The target is a polymerase beta nucleotidyltransferase domain-containing protein from Candidatus Roizmanbacteria.

Target sequence: MIKTSISSVDMSCITNILGKYLDEKRHNAFIFGSVARKNMGRSSDIDIGIEGEALSPQTYFAIKNDFEESNLPYTIDVVQFSRVDERFKKIAKKDIIPLPVSQ

Starting antibody Fv, with each chain numbered sequentially: VH: QVQLVESGGGVVQPGRSLRLSCAASGFPLSKRRSHWVRQAPGKGLEWVAVIKRSSGSASYIESVKGRFTISRDNSKNTLYLQMNSLRVEDTAVYYCALNAPDDPNSFENWGQGTLVTVSS VL: DVVMTQSPLSLAVTLGQPASISCRSTQSLLGSYSRSNLNWFQQRPGQSPRRLIYKVSNRASGVPDRFSGSESGTDFTLKISRVEAEDVGLYYCMQRTRSSYTFGQGTKVEIK

This is the structural model for those sequences.
Amino acid sequence: MIKTSISSVDMSCITNILGKYLDEKRHNAFIFGSVARKNMGRSSDIDIGIEGEALSPQTYFAIKNDFEESNLPYTIDVVQFSRVDERFKKIAKKDIIPLPVSQ
Amino acid sequence: QVQLVESGGGVVQPGRSLRLSCAASGFPLSKRRSHWVRQAPGKGLEWVAVIKRSSGSASYIESVKGRFTISRDNSKNTLYLQMNSLRVEDTAVYYCALNAPDDPNSFENWGQGTLVTVSS
Amino acid sequence: DVVMTQSPLSLAVTLGQPASISCRSTQSLLGSYSRSNLNWFQQRPGQSPRRLIYKVSNRASGVPDRFSGSESGTDFTLKISRVEAEDVGLYYCMQRTRSSYTFGQGTKVEIK
Repeated sequence: MIKTSISSVDMSCITNILGKYLDEKRHNAFIFGSVARKNMGRSSDIDIGIEGEALSPQTYFAIKNDFEESNLPYTIDVVQFSRVDERFKKIAKKDIIPLPVSQ
Repeated sequence: QVQLVESGGGVVQPGRSLRLSCAASGFPLSKRRSHWVRQAPGKGLEWVAVIKRSSGSASYIESVKGRFTISRDNSKNTLYLQMNSLRVEDTAVYYCALNAPDDPNSFENWGQGTLVTVSS
Repeated sequence: DVVMTQSPLSLAVTLGQPASISCRSTQSLLGSYSRSNLNWFQQRPGQSPRRLIYKVSNRASGVPDRFSGSESGTDFTLKISRVEAEDVGLYYCMQRTRSSYTFGQGTKVEIK
């Protein structure tokens, strides 16, 4: 369950970064809840899921680097849902916040 | 082992300049955000500046904007603070610090500090 | 702007007794999610600061378990269950606000 709100300034920063690399025709992006990560032991503050066309390694790391270099006060993890099992997808998608990526 | 050693402090008159250095060993500075934090004599800690690990963009506390410049030379693994137009209120011990590897919102590695005294 | 207010600013404690330090944050601009990134630092006399606690309650490596952190709303607490002589010094809370970082004023802990 996603319990905390993200400010509109921070939400805009997130969607602007994603919009540099993603296309609404090819990708769907969302924040997903921590229940899907229950066995991690380390936690990111925000988990972002990306569905659709697989990202190249270069694009994936560019997204992660842009989040790291931003002013966001969160640790952010990016998960490609094409690379996770179906049980994980089912749990993660129970409680999501859609992220619009169109310009 | 990560070690940070500051140098370049001293006594200067108001309006003058100093350049502080922080030599790092055991870890490339390009891999973590690097900071300057200061402590005026008998006072608390005050964050001064950060330089981001890959872009090299920087942020500053308002009171030093336009006067101080943080920079990094990756070939020398050294962080710098160029301090121009120094004021009496800039008198402090200056520490360099790195973001913690397990939490980028915290600091783990600190130098021993270098004293800057601004007095006429 | 974030303001971090510590209390007390000075604390004299008998060896072996508990100590409690409070920190209050006015971090309204970041939403409630970022308030969980509260840190505590210790500065022994004549030494550089060192990290004690991160993300409210996680002890840094090498920090004894007599140190613990907690939160309630915008209030954060550092507890020392049994104060030892080596615990003398200054204690600071700190939070990140987007591109900047803000420390509390500090709390001086002394043995009486």

All structures and outcomes described here come from computation rather than experiment.

## Light S34F

Light S34, in CDR-L1, only grazes target P73 and Y74. With phenylalanine in its place, the mutant ranks lower than the starting design, which remains the current lead. No reliable binding pose emerges, but a plausible reason is that the large ring does not fit where serine sits.

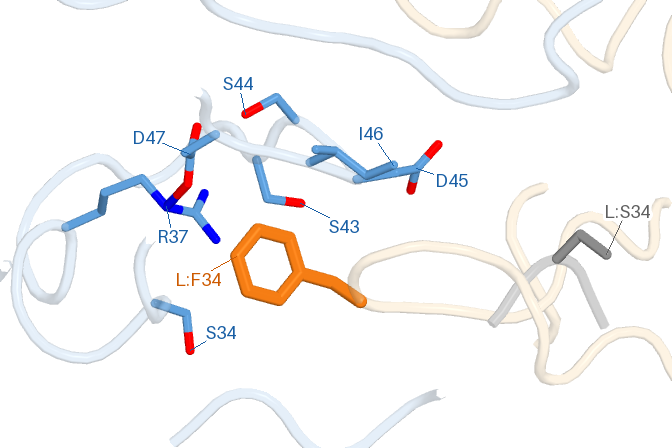
Light S34F laid onto the earlier pose near target S43, S44 and D45, with the old side chain gray, the new one orange and target residues blue. Dashes in these pictures mark polar contacts in a single prediction; the text goes by what most predictions agree on, which may be fewer bonds.

## Heavy K52R + heavy N105Q + light R98H

Heavy K52 hydrogen-bonds to target N71 and the E69 backbone, while heavy N105 lies at the fringe of target D45 and P73. Light R98 forms a salt bridge with target D10, bonds to S7 and rests against N71. Together, the substitutions reduce predicted binding. The new contacts are uncertain, and although histidine probably weakens the charge pairing with D10, any of the three could be responsible.

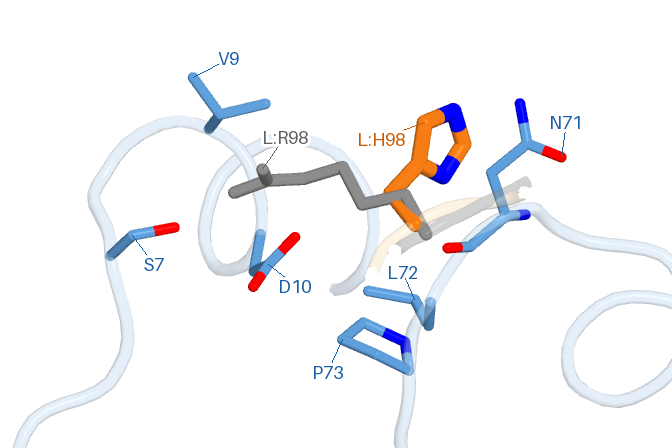
Light R98H overlaid on the earlier pose beside target S7, D10 and N71.

## Heavy R33K + heavy S55Q + light Y33L

Heavy R33 hydrogen-bonds to the target backbone at E68 and S70, heavy S55 bonds to target E69, and light Y33 lies against target T4, D45, I46 and Y74. This mutant is expected to be a weaker binder. It cannot be placed with confidence, and the effects of altering two hydrogen-bonding groups and removing a ring cannot be separated.

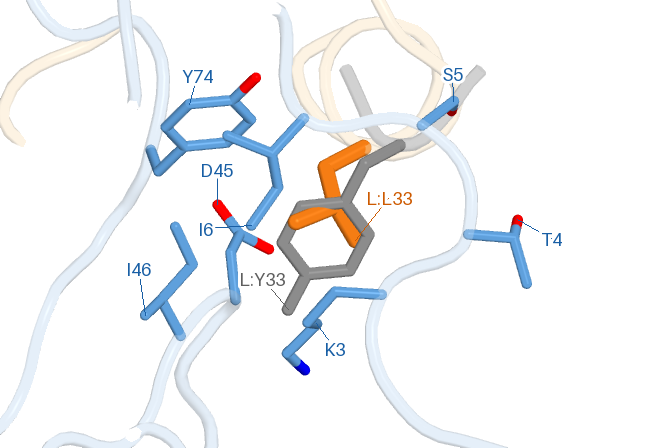
Light Y33L with target T4, D45, I46 and Y74.

## Heavy G56A

Heavy G56, in CDR-H2, has no lasting contact with the target. The alanine mutant ranks worse and yields no dependable pose, so contacts do not explain the result. Glycine may permit a backbone turn that positions the preceding loop residues against target E69.

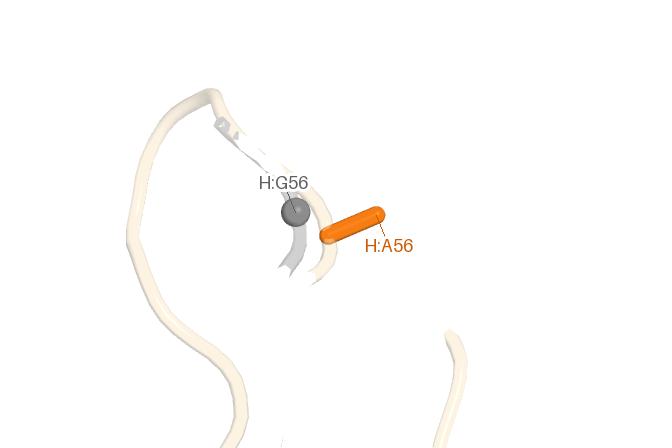
Heavy G56A, with no target residue near enough to draw.

## Light K55N

Light K55, in CDR-L2, forms a salt bridge with target D45. Substituting asparagine is predicted to weaken binding. Its placement is unresolved, but a shorter, neutral side chain would give up both lysine's reach and its attraction to the carboxylate.

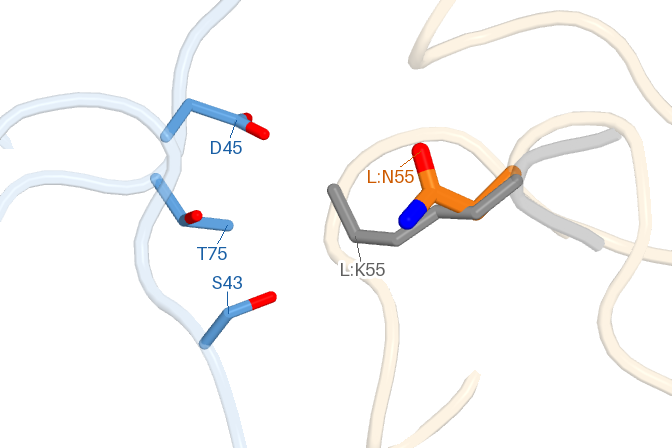
Light K55N laid onto the earlier pose near target S43, D45 and T75.

## Heavy S54N + heavy S55P + light R96N

Heavy S54 and S55 both hydrogen-bond to target E69 through side chain and backbone, and S54 also reaches target N65. Light R96 bonds to the backbone of target L72. The mutant ranks below the current lead, without a well-defined pose. Proline lacks a backbone NH to offer E69, which makes it a likely contributor, though it is not tested alone.

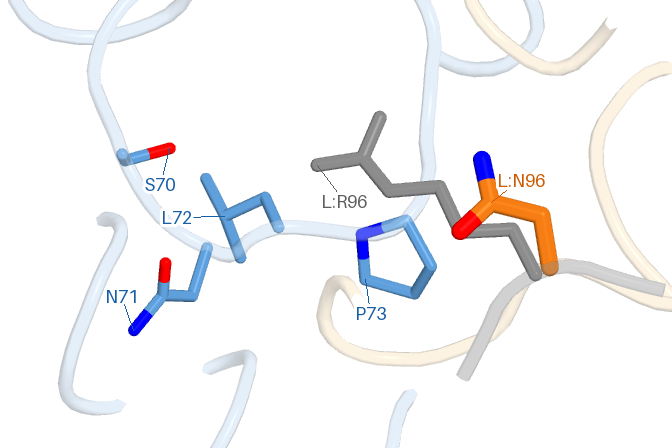
Light R96N overlaid on the earlier pose beside target N71, L72 and P73.

## Light R98W

Here light R98, the CDR-L3 partner of target S7, D10 and N71, is changed by itself. Predicted binding is reduced, and no trustworthy model of the complex results. Tryptophan offers a broad surface but cannot form a salt bridge, which suggests that charge matters more than bulk beside D10.

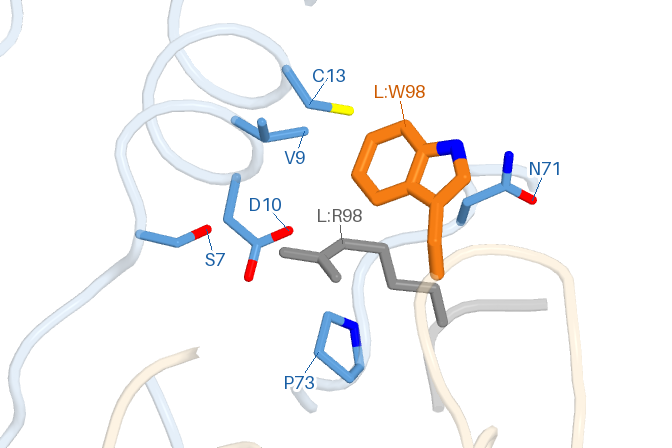
Light R98W with target S7, V9, D10 and N71.

## Light K55H

Histidine replaces the light-chain lysine that pairs with target D45. The mutant ranks lower, and its contacts remain uncertain. Like asparagine, histidine is shorter than lysine, and it is mostly uncharged at neutral pH, so both results point to a need for a long, positive side chain.

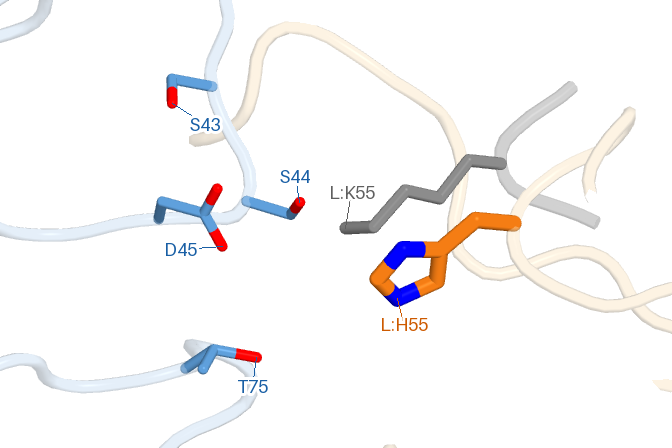
Light K55H near target S43, S44, D45 and T75.

## Heavy S55T

Heavy S55 holds target E69 through both its hydroxyl and its backbone. Threonine is expected to give a weaker binder. There is no reliable pose to inspect, but since the hydroxyl is retained, the added methyl may crowd the turn or misdirect the hydrogen bond.

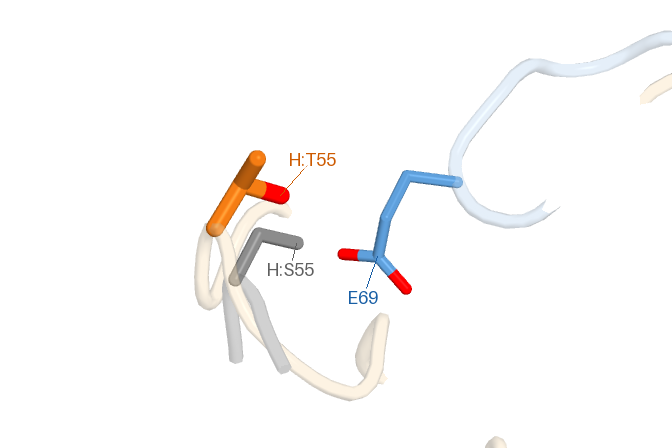
Heavy S55T beside target E69.

## Heavy L29I + heavy S55T + heavy P101V

The same substitution next to target E69 is combined with changes at heavy L29 and P101, neither of which consistently touches the target. Predicted binding is again reduced, with no settled pose. Heavy S55T may be enough to account for this, and the other two evidently do not make up for it.

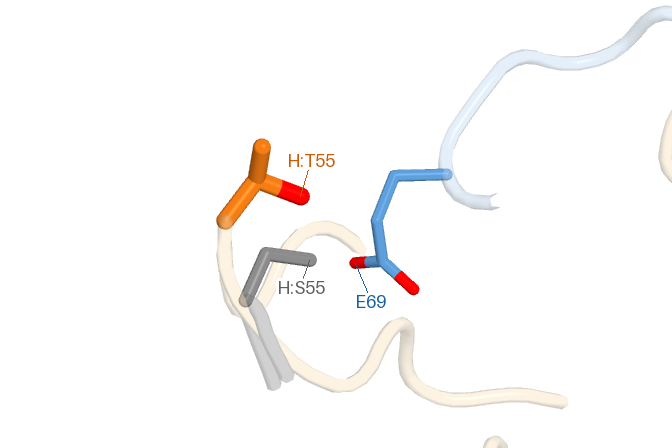
Heavy S55T in the triple mutant, with target E69.

## Heavy R33H

Heavy R33 reaches from CDR-H1 to the backbone of target E68 and S70. The histidine mutant ranks higher and becomes the current lead.

Heavy H33 keeps the bond to the E68 backbone and lays its ring against target E69. Heavy K52 leaves target E69 and N71 as hydrogen-bond partners for the S70 backbone, heavy S54 trades its side-chain bond to E69 for packing, and light K55 gains a bond to target T75. The compact ring probably lets the neighboring side chains settle more favorably around this helix end.

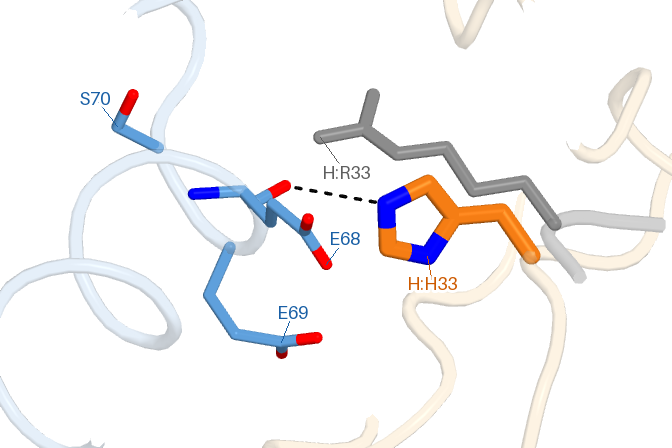
Heavy R33H with target E68, E69 and S70.

## Heavy R53Q

In the current lead, heavy R53 of CDR-H2 hydrogen-bonds to target N65 and forms salt bridges with E68 and E69. Glutamine is predicted to weaken binding.

Heavy Q53 only brushes N65 and E69. The pose shifts, separating heavy P104 from target T75 and light Y33 from target D45. Arginine's charge seems to anchor the antibody on this acidic patch in a way that a neutral amide cannot.

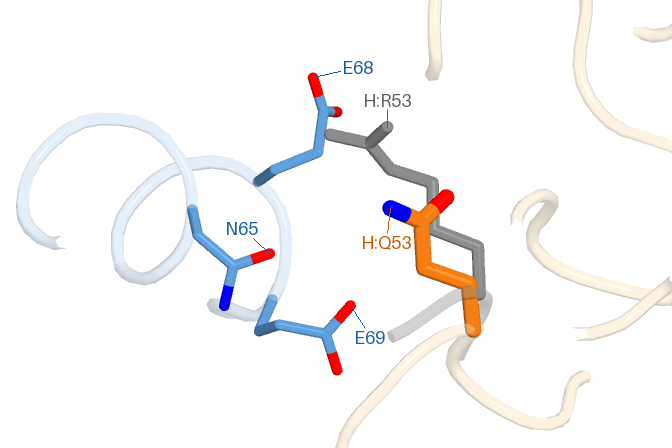
Heavy R53Q facing target N65, E68 and E69.

## Heavy S54I

Heavy S54 now rests against target E69 and hydrogen-bonds to it only through the backbone. With isoleucine, predicted binding is improved, and the substitution joins heavy R33H in the current lead.

Heavy I54 preserves the backbone bond and covers both target N65 and E69, while heavy R53 exchanges its E69 salt bridge for a backbone hydrogen bond. With the serine hydroxyl no longer bonding to the target, a larger aliphatic group probably makes better use of the carbon portions of these polar residues.

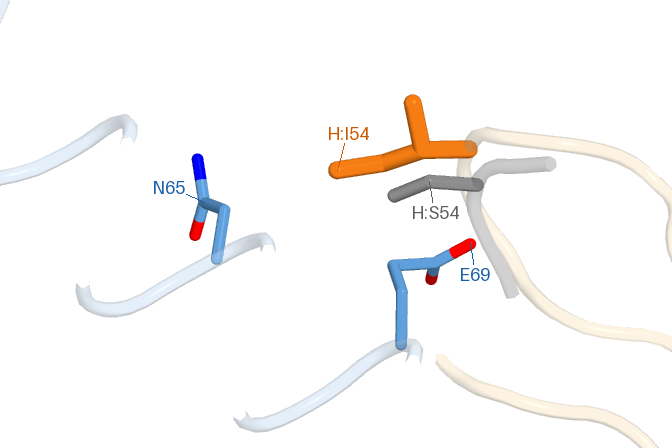
Heavy S54I beside target N65 and E69.

## Heavy P104W + light Y33H + light N58Y

In this comparison, heavy P104 of CDR-H3 sits against target E68, light Y33 makes only glancing contact with target T4 and Y74, and light N58 has no regular partner. The triple mutant ranks better, and all three substitutions are carried forward.

In a shifted pose, heavy W104 spreads over target F67, E68, T75 and I76 and hydrogen-bonds to the Y74 backbone. Light H33 lies against target D45 and D47, bonding to the latter, and light Y58 meets target S43. Heavy D102, light S28 and light L29 gain contacts with target S43, S5 and P73, respectively, while light S36 and N37 lose bonds to target D45 and P73. The indole plausibly buries more surface, and imidazole suits the aspartates as a hydrogen-bond donor, but no substitution can be credited individually.

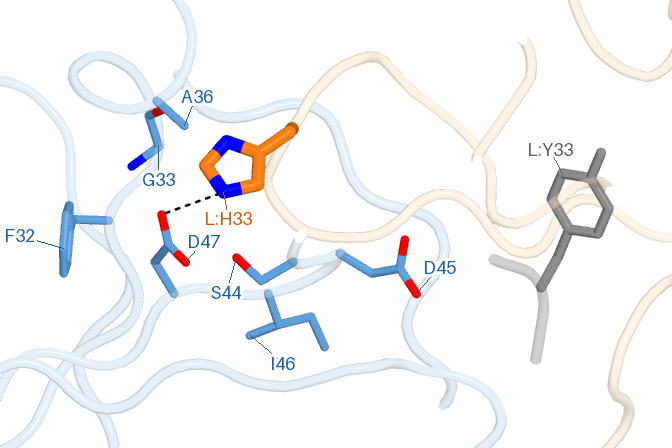
Light Y33H near target S44, D45 and D47, with the old binder laid onto the new pose.

## Heavy I54K + heavy W104P + light H33Y

Lysine replaces the heavy isoleucine that covers target N65 and E69. Two positions also revert: heavy W104, which lies across target F67, E68, T75 and I76, and light H33, which engages target D45 and D47. The mutant ranks far worse, and the current lead stands.

Heavy K54 retains E69 but loses N65, and heavy P104 touches only T75. Light Y33 contacts target T4, D45 and I46 and bonds to the D45 backbone instead of D47. Hydrogen bonds from heavy R53, heavy D102 and light S28 also disappear. Light Y58 is still present, so the result hints that the tryptophan, the histidine or both matter, although the lysine may share the blame.

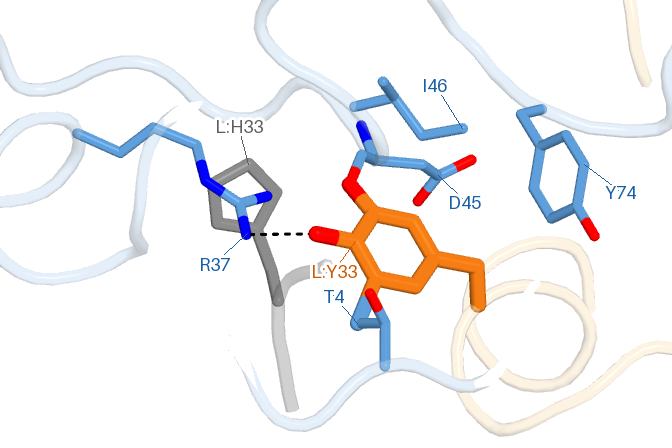
Light H33Y near target T4, D45 and I46, with the old binder laid onto the new pose.

## Heavy D103H

Heavy D103, in CDR-H3, makes marginal contact with target T75. Histidine is predicted to strengthen binding and is kept.

Heavy H103 fits against target S43 and T75 and hydrogen-bonds to D45. Light K55 moves its bond from the target S43 backbone to that of S44, and light Y58 gains contact with target R42. The likely benefit is that a negative charge near D45 gives way to a ring that can bond to it.

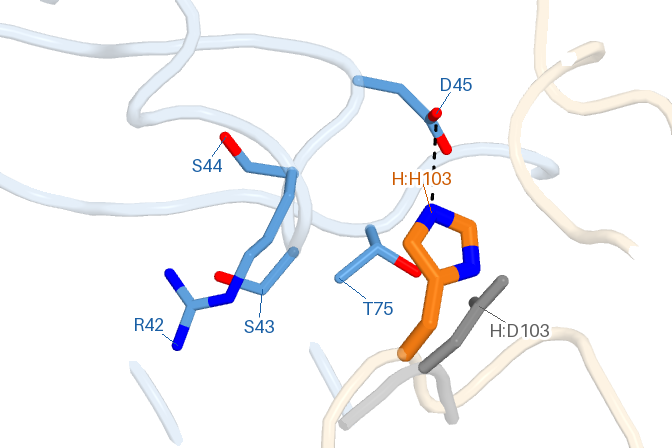
Heavy D103H with target R42, S43, D45 and T75.

## The final design and the target's preferences

The best design carries heavy R33H + S54I + D103H + P104W and light Y33H + N58Y. It ranks far higher than the start, and its interface is predicted with confidence.

Final sequence: VH: QVQLVESGGGVVQPGRSLRLSCAASGFPLSKRHSHWVRQAPGKGLEWVAVIKRISGSASYIESVKGRFTISRDNSKNTLYLQMNSLRVEDTAVYYCALNAPDHWNSFENWGQGTLVTVSS VL: DVVMTQSPLSLAVTLGQPASISCRSTQSLLGSHSRSNLNWFQQRPGQSPRRLIYKVSYRASGVPDRFSGSESGTDFTLKISRVEAEDVGLYYCMQRTRSSYTFGQGTKVEIK

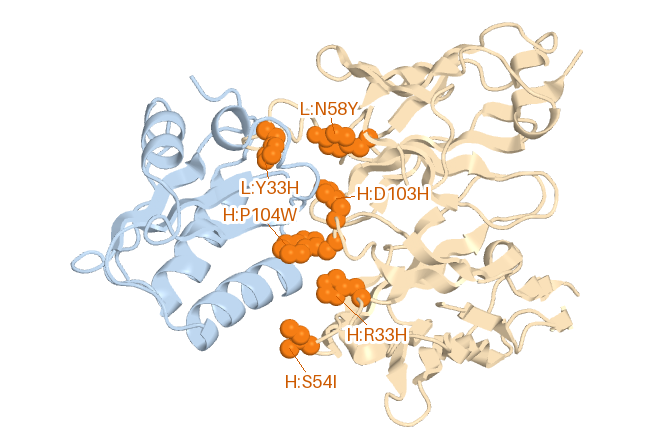
The final complex, with the target pale blue, the binder pale orange and side chains that differ from the start as orange spheres.

Around target N65, E68 and E69, the predictions favor histidine at heavy 33, a positive arginine at heavy 53, aliphatic bulk at heavy 54, and the small serine and glycine at heavy 55 and 56. Near target S43 to D47, they favor hydrogen-bond donors: histidine at heavy 103 and lysine at light 55, which in the final model bonds to the target backbone at G41 and S44. Arginine at light 98 supplies the charge partner for target D10.

A large aromatic at heavy 104 against target F67 and I76, histidine at light 33 beside target D47, and tyrosine at light 58 against target R42 are favored as a set. Light residues 28 to 33 add hydrogen bonds, many through the backbone, to target residues including T4, S5 and D45.

The predictions argue against removing the positive charge at heavy 53, light 55 or light 98, enlarging heavy 55, heavy 56 or light 34, and leaving an acidic side chain at heavy 103.